Biochemist: The target is a PH domain-containing protein from Eupercaria, possibly just one domain of it: MSKLDEHGKWRKHWFVLCDTSLRYYRDIEAEELNDLDGEIDLASCVNVSDCEVEKNYGLQIQTKRAVFTLSAMTSRIQRNWVKLLKQAIQYNLQ

The starting nanobody, numbered sequentially rather than by an antibody scheme, is: QVQLVETGGGLVQAGGSLRLSCVASGGTLSNSNMGWFRQAPGKERDFVAGIIWSSGSTYYQDSVKGRFTISRDNAKNTVYLQMNSLKPEDTAVYYCKATRIVGGDEPRPVEVWGRGTLVTVSS

The two are predicted to dock like this:
């Protein structure tokens, strides 16, 4: 999956989902070294939805502080991530 | 690569207690759901208890609630299972597992299992 950065460029990342944290790293080696590129706090998330992107299959994560735009190479990958993120948010909202 | 080693199994009489330990080496658990599973002879491996390493949130199978307690020690990179009021039906090999959901593309669970420790509860 790729994430849209603050300059409008797509950056490929290694994503790790645990509980209410979606962390992203440059690659799997960066995760092993705990060299984090960033974190999306799903505890503050208000919505996860599909979105239109020029190529690939987009999704948006809306938090109280920001909106994050990701893209997946196939619709199946996109739907699987949306499903997992929605589950994480629903659990936290309980 | 994270490796998990369980200790603390053994023979105990019904009503007794045991404390299992799961020591992690070769990596961080900060992104992991940690769990204890058990497999009785001729049965499938069943969930017992889980803990989110980062938050400390805990989960239990209904049959062990109130008797078993999962905990962690960050400094020792260790997860514990305190087992009280043991019953013969608790007899099993107990496994520690670390899980996280990862992906550069398709999201998938990545699992690491320990080798297991035998717990035998006699009547």
């Amino acid at each position: 999956m790729s994430k849209l950065d603050e300059h409008g460029k797509w950056r490929k990342h290694w994503f790790v989902l645990c509980d209410t944290s979606l962390r992203y790293y440059r690659d799997i080696e960066a995760e092993e070294l705990n060299d984090l590129d960033g974190e999306i706090d799903l505890a503050s998330c208000v919505n996860v939805s599909d979105c239109e992107v020029e190529k690939n299959y987009g999704l948006q994560i809306q938090t109280k502080r920001a909106v994050f735009t990701l893209s997946a190479m196939t619709s199946r990958i996109q739907r699987n991530w949306v499903k997992l993120l929605k589950q994480a948010i629903q659990y936290n909202l309980q | 690569q994270v490796q998990l080693v369980e200790t603390g199994g053994g023979l105990v009489q019904a009503g007794g207690s045991l404390r299992l330990s799961c020591v992690a080496s070769g990596g961080t658990l900060s992104n992991s759901n940690m769990g204890w599973f058990r497999q009785a002879p001729g049965k499938e491996r069943d969930f017992v208890a889980g803990i989110i390493w980062s938050s400390g949130s805990t989960y239990y199978q209904d049959s062990v609630k109130g008797r078993f307690t999962i905990s962690r020690d960050n400094a020792k990179n260790t997860v514990y299972l305190q087992m009280n009021s043991l019953k013969p039906e608790d007899t099993a090999v107990y496994y520690c597992k670390a899980t996280r959901i990862v992906g550069g593309d398709e999201p998938r669970p990545v699992e690491v299992w320990g080798r297991g420790t035998l717990v035998t509860v006699s009547s």

Structural biologist: All the structures are computed, as is every verdict on whether binding improves, declines or holds, and nothing is measured.

Biochemist: What does G103S do in the first step?

Structural biologist: Predicted affinity falls sharply. Gly103, in the binder's CDR3, forms a backbone-to-backbone hydrogen bond with Phe15 on a target strand. With serine, no reliable binding pose emerges. Glycine may allow a backbone shape that suits this pairing, or a hydroxyl may be unwelcome here.

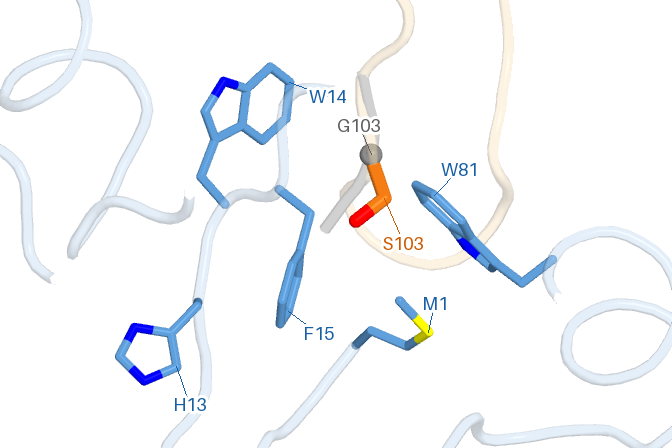
G103S near target Met1, Trp14, Phe15 and Trp81, with the old side chain gray, the new one orange and target residues blue. The close-ups each come from a single predicted structure, whose polar contacts are dashed; a bond that most other predictions lack is treated as absent in the text.

Biochemist: And I101Q, in the same loop?

Structural biologist: It is predicted to bind much more weakly. Ile101 pairs its backbone with target Leu17 and packs against the target's Leu17 and Leu84. The glutamine variant cannot be placed with confidence, plausibly because a polar amide is a poor partner for leucines.

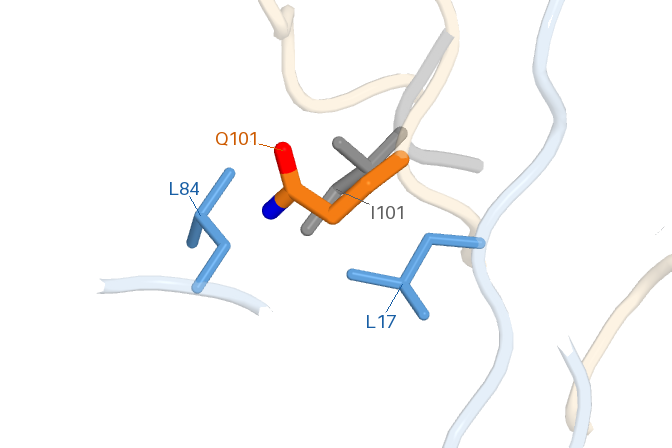
I101Q with target Leu17 and Leu84.

Biochemist: What about I101V+E106D?

Structural biologist: Predicted affinity drops steeply, and the pose is uncertain. Besides Ile101's contacts, this disturbs CDR3's Glu106, which forms a salt bridge with Arg76, packs on Ile77 and hydrogen-bonds to Asn80, all on a target helix. Both mutations keep the chemistry but shorten the reach, and either could be responsible.

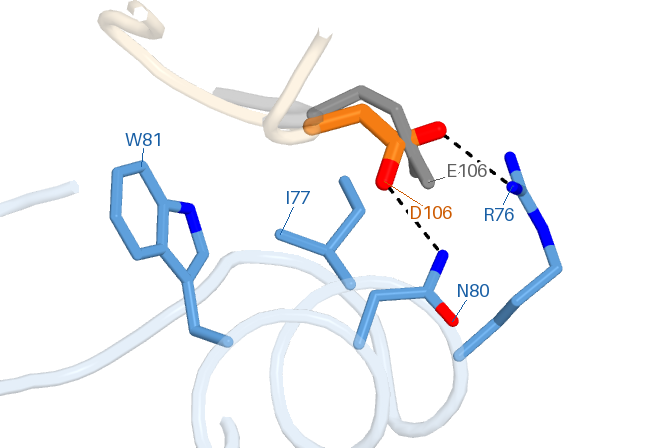
E106D with target Arg76, Ile77, Asn80 and Trp81.

Biochemist: How does S30D+R100Q fare?

Structural biologist: This pair is predicted to bind far more weakly. Ser30 in CDR1 only grazes target Arg23, while Arg100 in CDR3 rests on target Val16 and forms a salt bridge with target Glu31. The variant has no convincing pose. Losing that charge pair is a reasonable suspect, but the added aspartate could also contribute.

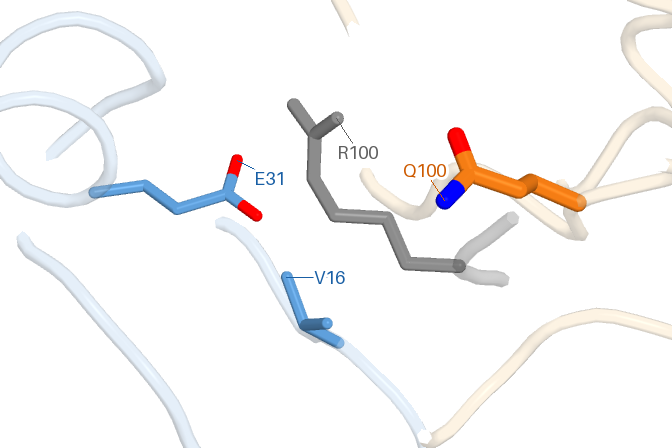
R100Q with target Val16 and Glu31.

Biochemist: What happens with P109T?

Structural biologist: Predicted affinity is essentially unchanged. Neither proline nor threonine at this CDR3 position touches the target consistently, and the binder's Arg100 loses its packing on target Val16 at no evident cost. The starting sequence remains the working design.

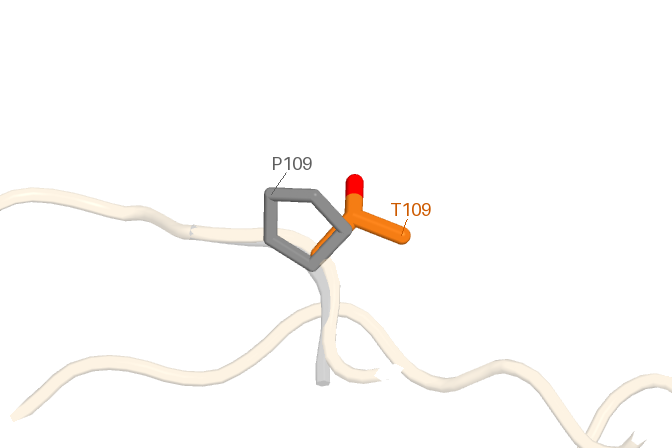
P109T, with no target residue close enough to draw.

Biochemist: And Y59W, over in CDR2?

Structural biologist: It is predicted to bind about as tightly as before. Tyr59 hydrogen-bonds to target Tyr91, whereas tryptophan finds no lasting contact. The binder's Arg100 again slips off target Val16. The mutation is not kept.

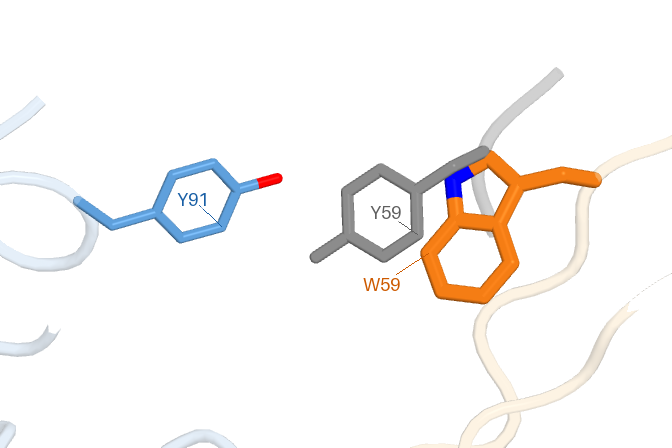
Y59W with target Tyr91.

Biochemist: What if the mutation there is Y59E?

Structural biologist: Predicted affinity again holds level. Glutamate also gives up the bond to target Tyr91 and makes nothing steady in its place. Since both a large aromatic and an acid are tolerated, that bond probably contributes little. Tyr59 stays.

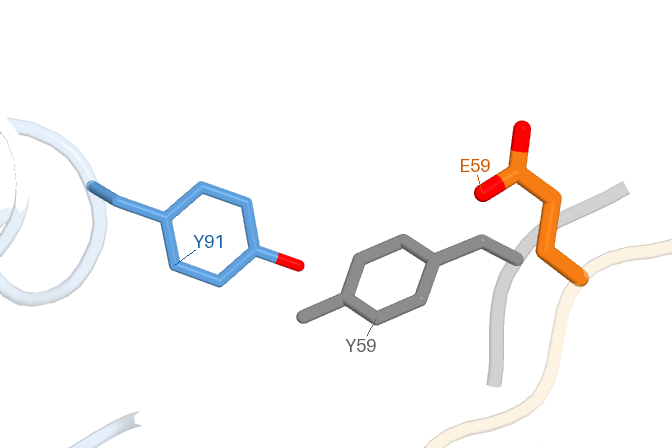
Y59E with target Tyr91.

Biochemist: Back in CDR3, what comes of P107L?

Structural biologist: Predicted affinity rises, and this becomes the working design. Pro107 lies against the target's Asn80, Trp81 and Leu84. Leucine keeps the packing on Trp81 and Leu84, reaches target Leu17 and hydrogen-bonds to Asn80 through its backbone. It seems to fill the hydrophobic space between strand and helix more fully, and unlike proline it has a backbone NH to offer.

The neighbors adjust too. The binder's Asp105 gains a hydrogen bond to the backbone of target Met1, Ile101 leaves target Leu84, and Glu106 trades its bond to target Asn80 for packing.

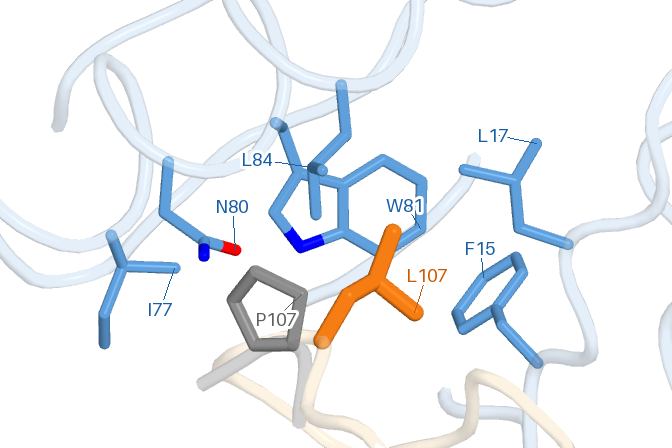
P107L with target Phe15, Leu17, Ile77, Asn80, Trp81 and Leu84.

Biochemist: What does I52T do on that background?

Structural biologist: There is no appreciable change in predicted affinity. Isoleucine and threonine at this CDR2 position both just brush target Asp19. The binder's Ser55 picks up a hydrogen bond to Asp19, while its Gln1 loses one to target Glu32. The working design keeps Ile52.

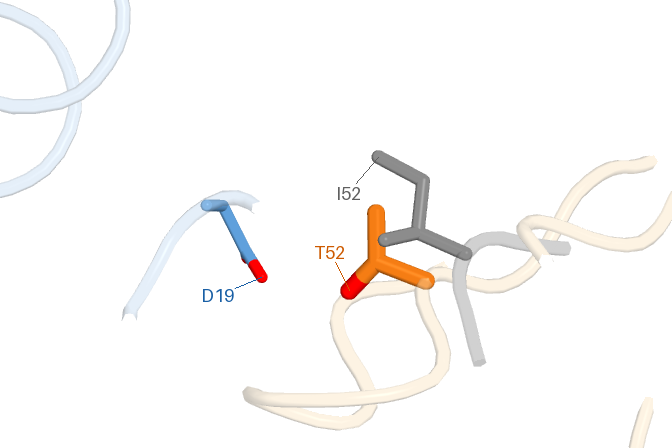
I52T with target Asp19.

Biochemist: Next is D105N.

Structural biologist: That is predicted to bind much more weakly. Asp105 in CDR3 bonds to the backbone of target Met1 through its side chain, and to target Trp81 through its own backbone. Asparagine yields no dependable pose despite its similar size, which suggests that the carboxylate's charge or its strength as a hydrogen-bond acceptor matters.

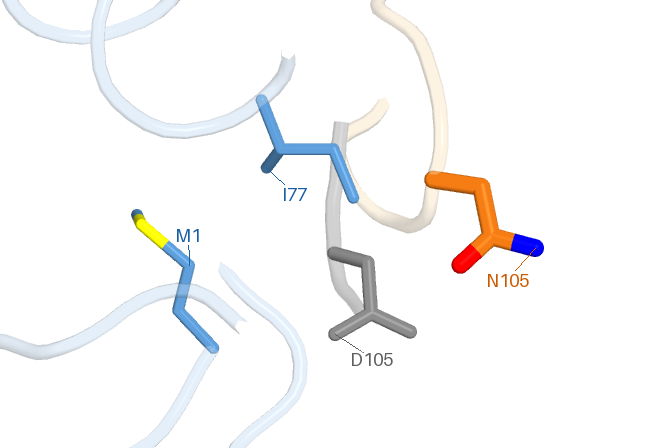
D105N with target Met1 and Ile77.

Biochemist: And its neighbor, with E106L?

Structural biologist: Predicted affinity falls a long way, leaving no trustworthy pose. Glu106 packs on target Asn80 in the working design, and in the starting model it pairs with target Arg76. Leucine can pack but cannot answer that positive charge, so a long acidic side chain may be what suits this spot.

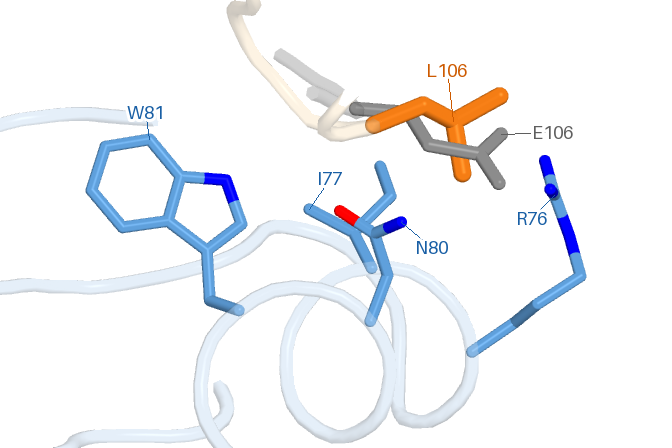
E106L laid onto the earlier design's pose, with target Arg76, Ile77, Asn80 and Trp81.

Biochemist: How about V102P?

Structural biologist: Much weaker binding is predicted. Val102 packs on the target's Trp14 and Val16, between the CDR3 residues that pair with the target's backbone. The proline variant has no clear pose. Its ring probably distorts this extended stretch, as proline often does in strands.

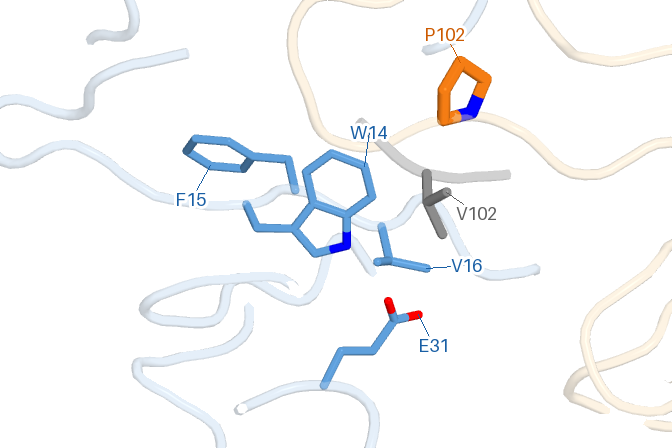
V102P with target Trp14, Phe15, Val16 and Glu31.

Biochemist: What is the result of I52T+I101L?

Structural biologist: It is predicted to bind more tightly, and both mutations enter the working design. Leu101 keeps isoleucine's backbone pairing and packing with target Leu17. Thr52 now packs on target Asp19 and hydrogen-bonds to it, and the binder's Trp53 settles against the target's Val16, Cys18 and Ser21.

I52T alone is neutral, so the gain seems to need Leu101, by itself or together with Thr52. Its own contacts don't explain why, though it may help CDR2 seat better.

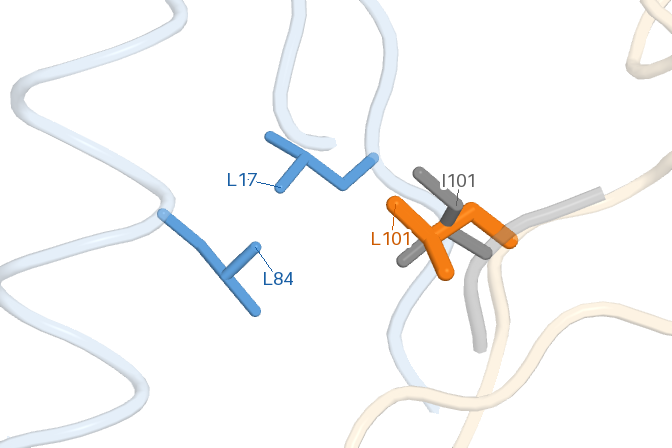
I101L with target Leu17 and Leu84.

Biochemist: What does L107P do at this point?

Structural biologist: Predicted affinity falls markedly. Leu107 here packs on the target's Phe15, Leu17, Trp81 and Leu84. Proline touches Asn80, Trp81 and Leu84 on the helix but misses the strand. CDR2 loosens as well, with Trp53, Ser54 and Ser55 losing contacts to target Val16, Cys18 and Thr20, respectively. The leucine appears to steady the interface beyond its own pocket.

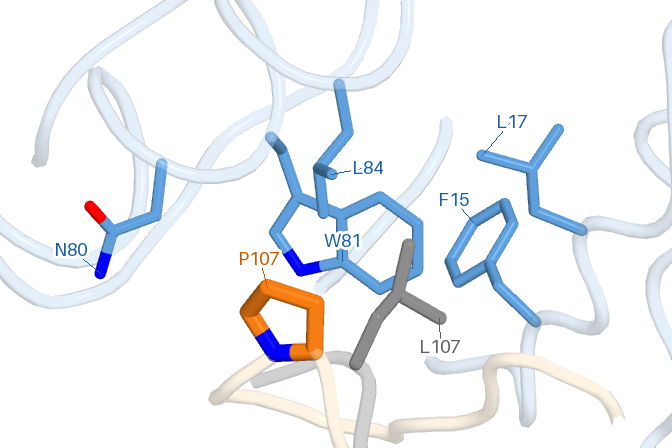
L107P with target Phe15, Leu17, Asn80, Trp81 and Leu84.

Biochemist: And R100K+L107P?

Structural biologist: This variant is predicted to bind far more weakly, with no credible pose. Lysine keeps the charge that the binder's Arg100 presents to target Glu31, though with a different geometry. Removing Leu107 is already very costly alone, so the lysine's share is unclear.

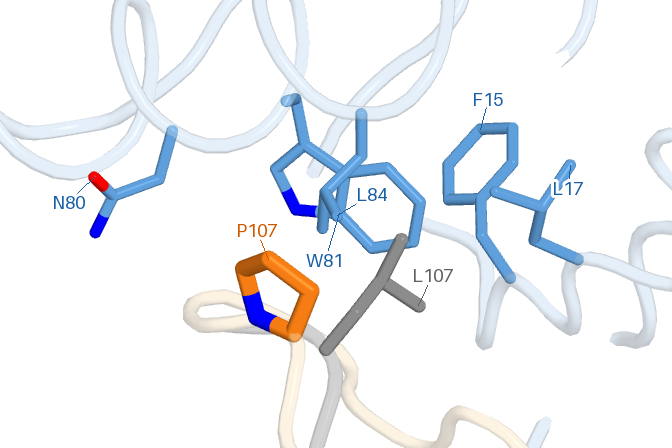
L107P with target Phe15, Leu17, Asn80, Trp81 and Leu84.

Biochemist: What follows from S55A+G103L?

Structural biologist: Predicted affinity falls, and the binder shifts on the target. Ser55 in CDR2 hydrogen-bonds to the target's Asp19 and Thr20, whereas alanine has no stable contact. Leu103 preserves glycine's backbone bond to target Phe15 and adds packing on the target's Leu22, Trp81 and Leu84, but the binder's Thr52 loses target Asp19 and its Trp53 loses target Val16.

So a side chain can fit at 103, perhaps at the price of moving the binder. Neither mutation can be blamed separately, and neither is kept.

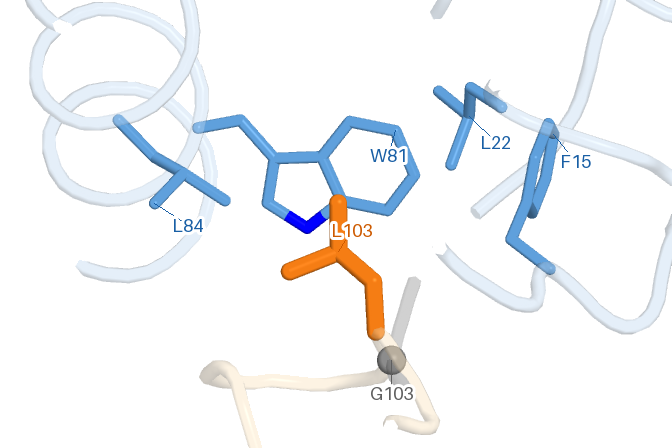
G103L with target Phe15, Leu22, Trp81 and Leu84, the old binder laid onto the new pose.

Biochemist: What about N33V, in CDR1?

Structural biologist: It is predicted to bind much more weakly, and its pose is unresolved. Asn33 makes only glancing contact with target Cys18, which doesn't account for so large a loss. It might help shape the binder's own loops.

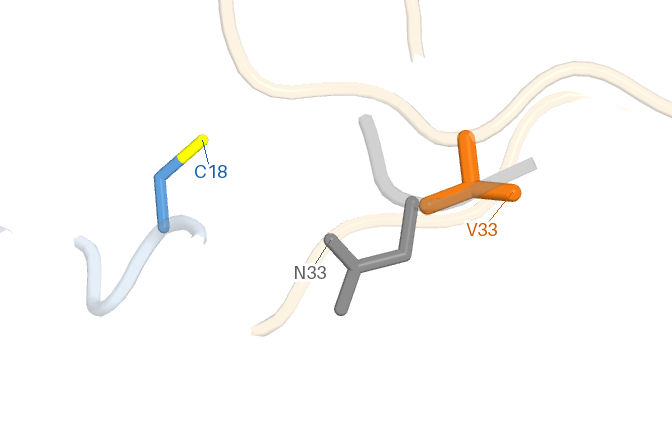
N33V with target Cys18.

Biochemist: And L101V+L107P?

Structural biologist: Predicted affinity is far lower. Val101 retains leucine's backbone bond and packing with target Leu17, while Pro107 again loses the target's Phe15 and Leu17. The same CDR2 contacts disappear as with L107P alone, despite new bonds from the binder's Ser54 to target Asp19 and its Glu106 to target Asn80. The proline could explain the loss without any help from valine.

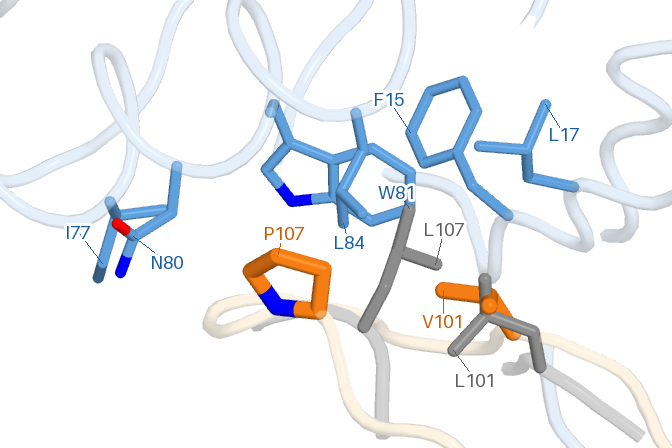
L101V+L107P with target Phe15, Leu17, Ile77, Asn80, Trp81 and Leu84.

Biochemist: Which design comes out best overall?

Structural biologist: The one carrying I52T+I101L+P107L. It is predicted to bind far more tightly than the start, although its modelled interface is only moderately certain. Its sequence is: QVQLVETGGGLVQAGGSLRLSCVASGGTLSNSNMGWFRQAPGKERDFVAGITWSSGSTYYQDSVKGRFTISRDNAKNTVYLQMNSLKPEDTAVYYCKATRLVGGDELRPVEVWGRGTLVTVSS

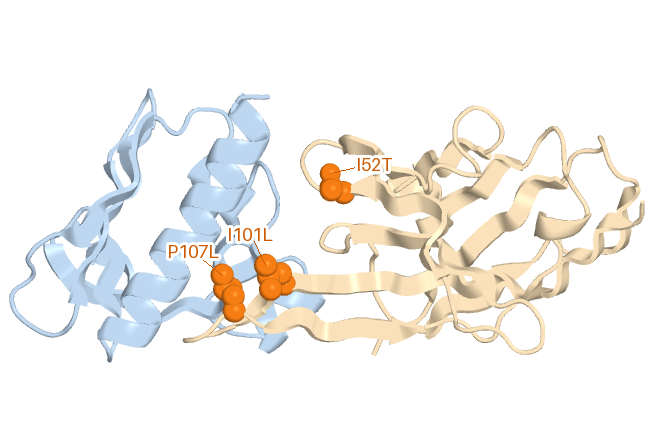
The whole final complex, with the target pale blue, the binder pale orange and side chains that differ from the start as orange spheres.

Biochemist: So what does this target want from a binder?

Structural biologist: The predictions favor an extended CDR3 that pairs its backbone with the target's Phe15 and Leu17. On the binder, that means leucine at 101, valine at 102 and glycine at 103. Leucine at 107, bridging the target's strand and its helical Trp81 and Leu84, has the clearest support of any gain.

Around this hydrophobic core, they favor keeping the binder's charges: Asp105 by target Met1, Glu106 by target Arg76 and, less certainly, Arg100 by target Glu31. In CDR2, small hydroxyl-bearing residues at 52, 54 and 55 meet the target's Asp19–Thr20 loop, with Trp53 packing alongside. In CDR1, Asn31 bonds to the target's Arg23, Tyr25 and Glu31, though no step tests it, and Asn33 is best retained.

Binder positions 59 and 109 look tolerant. The changes to avoid, as modelled, are proline at 102 or 107, glutamine at 101, serine at 103, valine at 33 and loss of the acids at 105 and 106.